The target is an N-acetyltransferase.

Target sequence: MSKQKGTLLCSHASWESMDELAGRKIELPCGAIAWWPCHVATQTIGVGTVIGALAHIGRDVVIGDNCRIQGTAYIADKTQIGSEVFIGPGAVITNDRHPPSNGRWSPIMVADKAIIGANATLVAGIRIGEGSVVAAGAVVTKDVPPNEVWGGNPAKFLMGKSAKKQSSTFYRSV

Starting binder sequence: SSEELIQAHLEFYQKVDFDKEALIKALVFLNPDEFAEMIRRIVRDPRYGSIKRKMTPEIKRDIAEVLRNIGQDDLADEVLRQ

Predicted starting complex, target first:
Amino acid sequence: MSKQKGTLLCSHASWESMDELAGRKIELPCGAIAWWPCHVATQTIGVGTVIGALAHIGRDVVIGDNCRIQGTAYIADKTQIGSEVFIGPGAVITNDRHPPSNGRWSPIMVADKAIIGANATLVAGIRIGEGSVVAAGAVVTKDVPPNEVWGGNPAKFLMGKSAKKQSSTFYRSV
Amino acid sequence: SSEELIQAHLEFYQKVDFDKEALIKALVFLNPDEFAEMIRRIVRDPRYGSIKRKMTPEIKRDIAEVLRNIGQDDLADEVLRQ
């Protein structure tokens, strides 16, 4: 029978100190909340956004309002994230290019209301469209159009998310 | 684990409808293999027949589209026959 280190640590640490192990809510000056422990290297984070424990938020990252950045997500420097974005646990947003030396930027942009699935990887230099969904485990190497669901490795179109706007009949009254 | 994730989703969908929002949420948390396995159980395992019976023709088409795009053509056809 194996003895796990976690069992020994629990015996020494006492469960009465569970608040330290369960994380601590930290209110940021901007009105966002971060669950410590985490790495947050930017102050440009909108009101109502919640950052889960063990997340990594790089330098010069911009995050809008009311986002949910799940624990263990990694957001590379200079990433731009809109409002009402969900970033799943274990997702990785990369930054693999040296900025401005050749005129191309590597930072990823994630537009409003996008959903990045658990353990997805976004390759530097792409844009994730408004209201789009990146499925769990996807490796996204191309821009994702608005309101589409993409998945797989490499990610490709899986399904449309919403009906076409051209068929709006609800405004008509007779 | 994958098995725990699949099982949790199956138990949840026995209680609520499997609509388009549910399909998208499943894709947010289940990778393609886990998603396919969940669907396979829904269509083949009698324990999850209640989920299968509540699927509308529209959601079946959406599921089949996803399955074809992840290389699960036989399962997609099976879903459409339900």

The structures and binding effects described here all came from computation, not from measurement.

The first variant was L23Y, in the binder's second helix, where leucine rested against the target's M159. Predicted binding was far weaker than for the starting design, which remained the reference. Tyrosine still reached M159, but the binder's K20 lost both that residue and its hydrogen bond to the target's G160 backbone. The larger ring may have crowded its neighbor out.

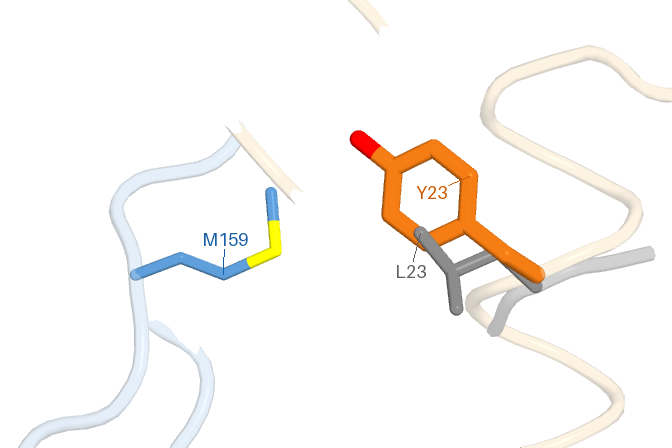
L23Y beside the target's M159, with the old side chain gray, the new one orange and target residues blue. These views use one predicted model apiece and draw its polar contacts as dashes; the text follows the consensus of the predictions, so the two can differ.

I24V/V66T changed binder residues in the second and fifth helices: I24 touched the target's V133 and K161, and V66 touched L158 and M159. Modelled binding weakened. V24 kept only V133 and T66 only L158, suggesting that a shorter or more polar side chain covered this greasy surface less well.

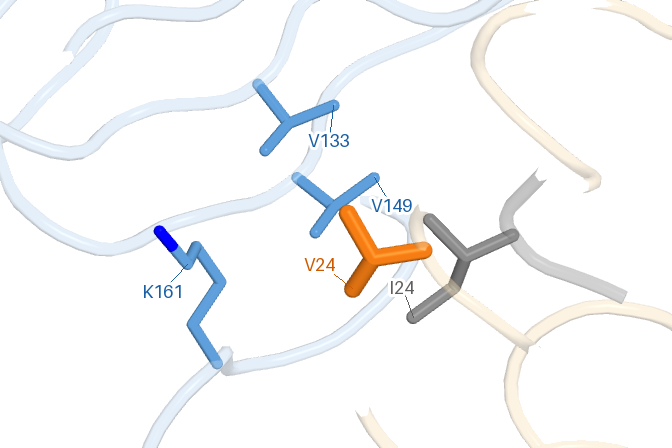
I24V with the target's V133, V149 and K161.

D62V/V66S replaced two fifth-helix residues that both met the target's M159. This also gave weaker predicted binding. V62 reached L158 and M159, but S66 only grazed L158, and the binder's K20 and N69 each lost a hydrogen bond to the target backbone. Those losses perhaps outweighed the new nonpolar contacts.

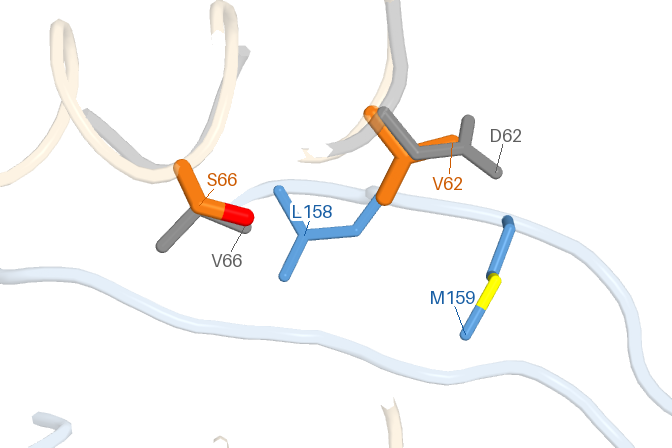
D62V/V66S near the target's L158 and M159, with the old binder laid onto the new pose.

N69S shortened a fifth-helix residue that hydrogen-bonded to the target's K156 and to the backbone of F157 and L158. Computed binding fell sharply. Serine made only glancing contact with K156 and L158, probably lacking the reach and the amide group needed to pair with that strand.

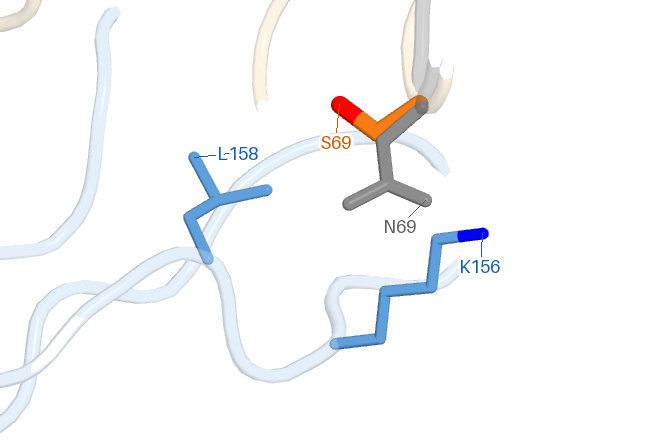
N69S near the target's K156 and L158, with the old binder laid onto the new pose.

K25Y swapped a second-helix lysine that had no lasting contact with the target. Predicted binding was stronger, and this variant became the reference. Tyrosine settled against the target's helical F170 and Y171, and the binder's F12 also picked up F170. An aromatic ring likely suited this aromatic patch better than a flexible, charged chain.

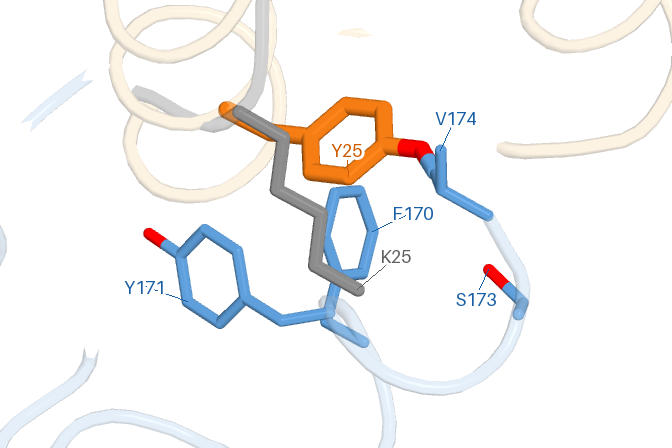
K25Y with the target's F170, Y171, S173 and V174.

In L27V/L30I, the binder's L27 had shared a backbone hydrogen bond with the target's A136, which the loop residue L30 only brushed. Binding was predicted to be much weaker. The binder had no reliable placement, so contacts could not explain the result.

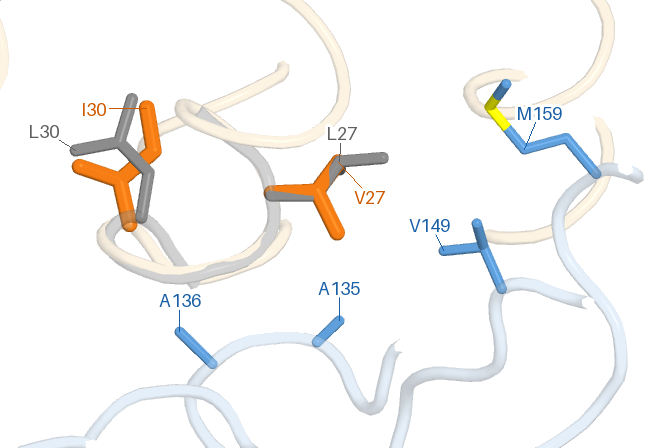
L27V/L30I with the target's A135, A136, V149 and M159.

L27I/L30E changed the same two leucines near the target's A136. Again, modelled binding dropped steeply and the binder's position was uncertain. At least one leucine may have helped shape the end of the second helix, though these pairs could not show which.

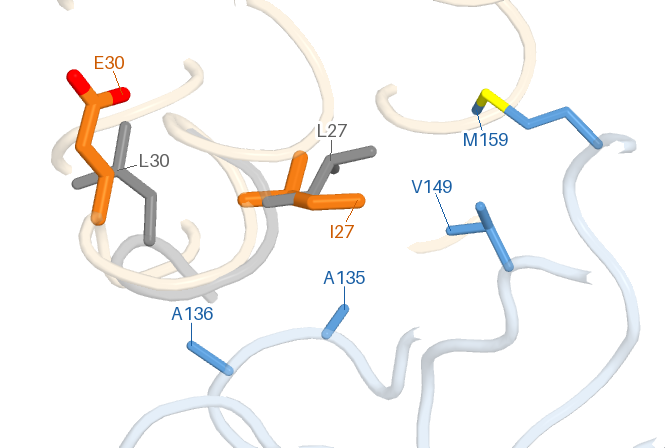
L27I/L30E with the target's A135, A136, V149 and M159.

F29Y/E65R altered a second-helix phenylalanine touching the target's F86, P89 and Y171, and a fifth-helix glutamate touching M159. Predicted binding was essentially unchanged, and neither swap was kept. Y29 retained only F86, while R65 hydrogen-bonded to the L158 backbone, so gains and losses may have cancelled.

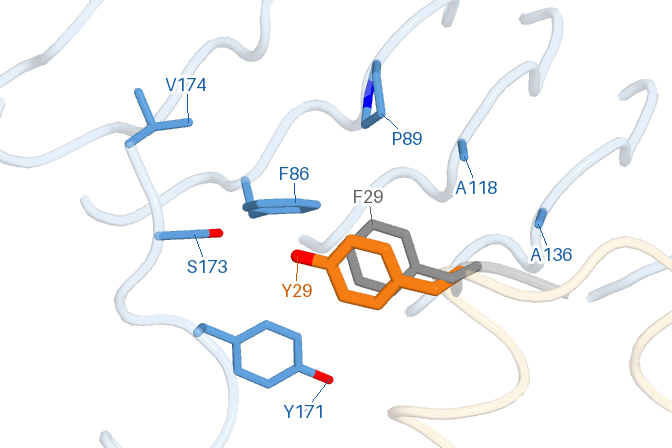
F29Y with target residues including F86, P89 and Y171.

N69E/I70V replaced the binder's hydrogen-bonding asparagine and a neighbor that skimmed the target's L158. The pair made computed binding far weaker. E69 formed a salt bridge with the target's K156 but lost the bonds to the F157 and L158 backbone, while V70 made no lasting contact. Unlike an amide, a carboxylate cannot donate a hydrogen bond, which may have mattered here.

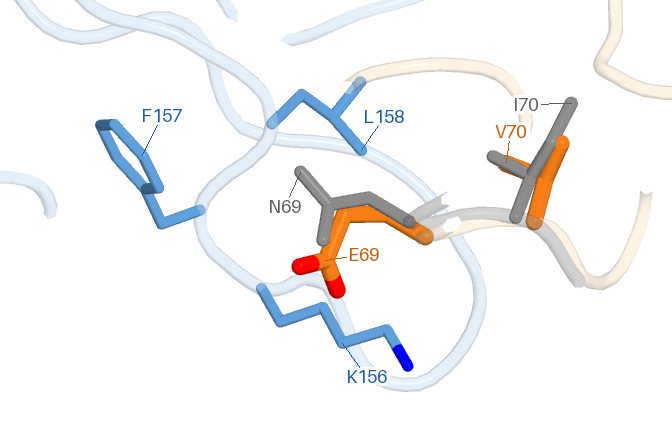
N69E/I70V with the target's K156, F157 and L158.

L23K/E65L swapped two binder residues that lay against the target's M159. A large drop in predicted binding followed. Both still touched M159, and L65 added L158, but the binder's K20 lost its hold on M159, G160 and K161. The echo of L23Y suggested that leucine at 23 helped keep K20 seated.

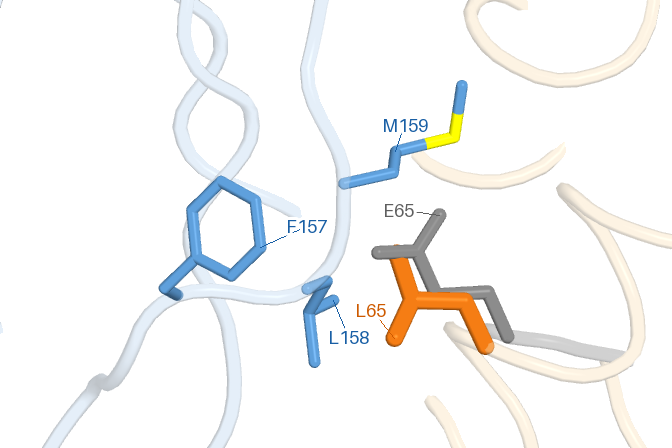
E65L with the target's F157, L158 and M159.

S50N changed a serine in the binder's fourth helix that made no regular target contact. Modelled binding stayed about level, and the reference stood. Asparagine found no partner either, as might be expected away from the interface.

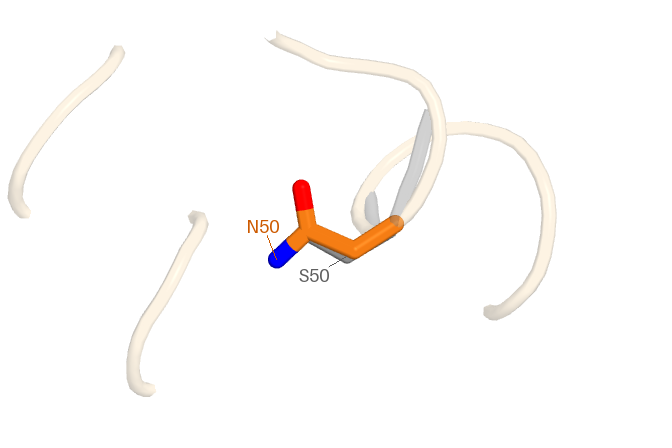
S50N, with no target residue close enough to draw.

E65F/V66M enlarged two binder residues, the first touching the target's M159 and the second both L158 and M159. Predicted binding was much weaker. F65 moved to F157 and L158, M66 kept only L158, and the binder's K20 lost its G160 hydrogen bond. The extra bulk may have pushed the binder off M159.

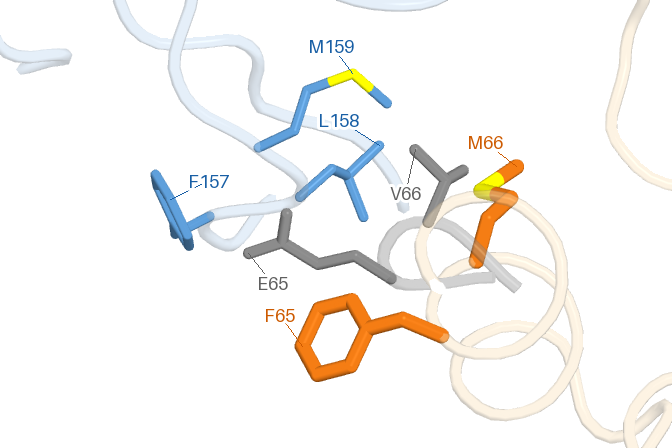
E65F/V66M with the target's F157, L158 and M159.

E21D/D62E exchanged acidic residues: the binder's E21 touched the target's F170 and hydrogen-bonded to the S167 backbone, while D62 now only grazed M159. Computed binding hardly moved, so the reference stayed. D21 kept F170 but lost S167, and E62 remained marginal, suggesting that the S167 bond contributed little.

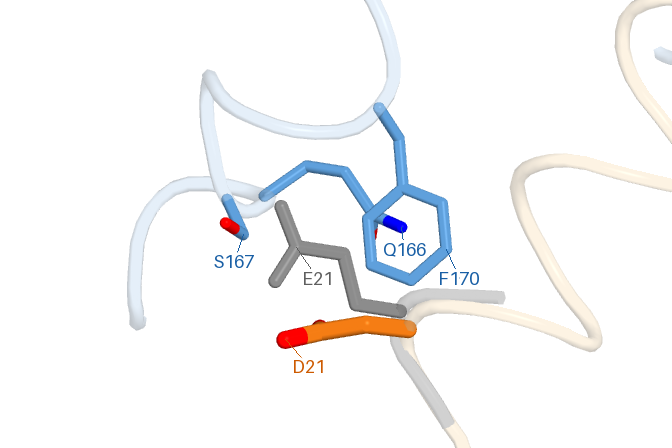
E21D with the target's Q166, S167 and F170.

K20Q/E65L changed the binder lysine that touched the target's M159 and K161 and bonded to the G160 backbone, along with the glutamate beside M159. Predicted binding strengthened, making this the new reference. Q20 kept the lysine's contacts and added a hydrogen bond to the S162 backbone, while L65 lay against M159. A neutral amide plausibly suited the loop around K161, and leucine the methionine, but their contributions could not be separated. Its presence here also made E65L the less likely culprit in L23K/E65L.

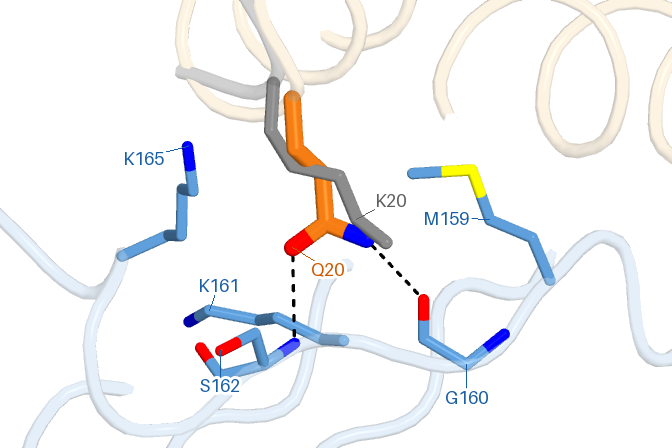
K20Q with target residues including M159, G160, K161 and S162.

L27I/N69E revisited two binder residues bonded to the target backbone, L27 at A136 and N69 at F157 and L158. Modelled binding was weaker. I27 kept its bond and added contact with A135, but E69 lost both bonds, and the binder's L65 and V66 slipped off the strand. As with the earlier swaps at 69, losing the amide was a likely cause.

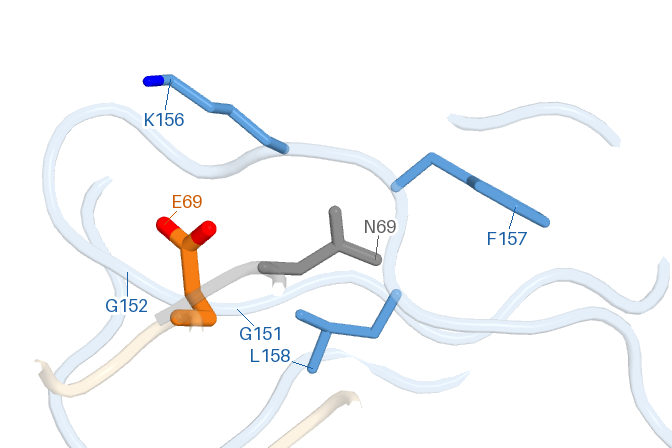
N69E with target residues including K156, F157 and L158.

P32F/R44Q changed two residues in the binder's third helix: P32 just brushed the target's A136, and R44 had no persistent contact. Stronger binding was predicted, and the reference took both swaps. F32 lay over the target's G151, G152 and L158, while Q44 stayed uninvolved. Glycines leave room for a flat ring, making F32 the likelier contributor, although it was never tested alone.

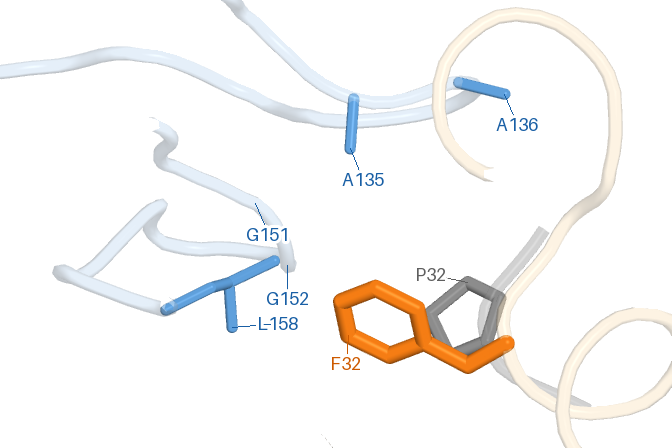
P32F with target residues including G151, G152 and L158.

Q20H/L65S replaced the binder glutamine bonded to the target's G160 and S162 backbone and the leucine resting on M159. This weakened predicted binding. H20 made no lasting contact, and S65 traded M159 for a hydrogen bond to the L158 backbone. Histidine's rigid ring probably could not follow the loop as a longer, flexible chain did.

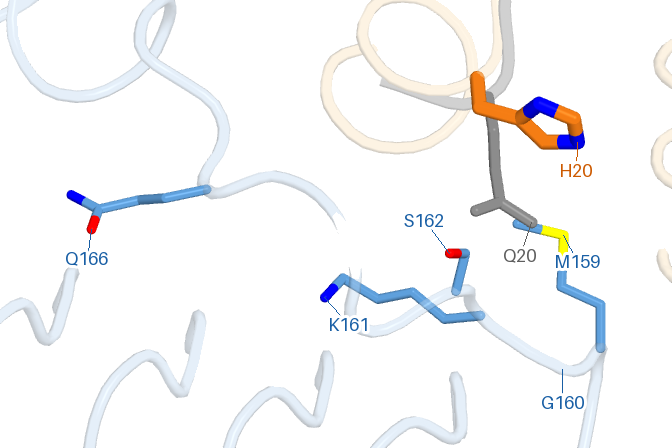
Q20H with target residues including M159, G160, K161 and S162.

V28Q swapped a second-helix valine that nestled against the target's I115 and G117 and shared a backbone hydrogen bond with A118. Computed binding was far weaker. Glutamine kept I115 and that bond and reached F86, but lost G117, while the binder's I24 lost V149 and M159. A long polar chain likely fitted poorly in this snug, nonpolar spot.

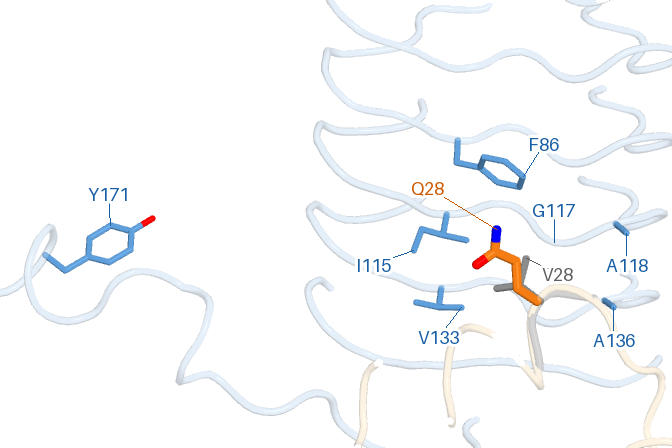
V28Q with target residues including F86, I115, G117 and A118.

The best design overall carried K20Q/K25Y/P32F/R44Q/E65L. Its predicted binding was far stronger than the starting design's, and its interface was modelled with confidence.

Final binder sequence: SSEELIQAHLEFYQKVDFDQEALIYALVFLNFDEFAEMIRRIVQDPRYGSIKRKMTPEIKRDIALVLRNIGQDDLADEVLRQ

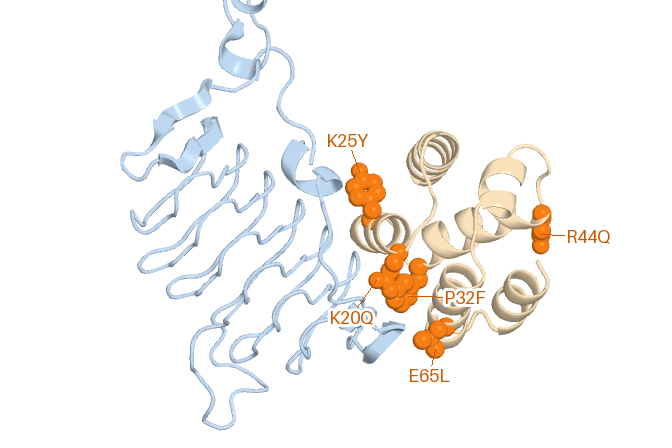
The final complex, with the target pale blue, the binder pale orange and side chains that differ from the start as orange spheres.

For this target, the predictions favor a binder that surrounds M159 and neighboring L158 with medium-sized nonpolar side chains: binder L23, I24, L65 and V66. They favor amides on either side, with binder Q20 bonding to the target's G160 and S162 backbone, and N69 to that of F157 and L158. Aromatic rings extend the interface: binder Y25 on the target's F170 and Y171, F29 on F86, P89 and Y171, and F32 over G151 and G152. Binder L27 and compact V28 supply backbone bonds to the target's A136 and A118. Of the retained swaps, only K25Y was tested alone.

The predictions argue against tyrosine at binder position 23, glutamine at 28 and serine at 69. With less certainty, because the swaps came in pairs, they also disfavor histidine at 20, lysine at 23, glutamate at 69, polar residues at 66, extra bulk at 65 and 66 together, and replacing both L27 and L30.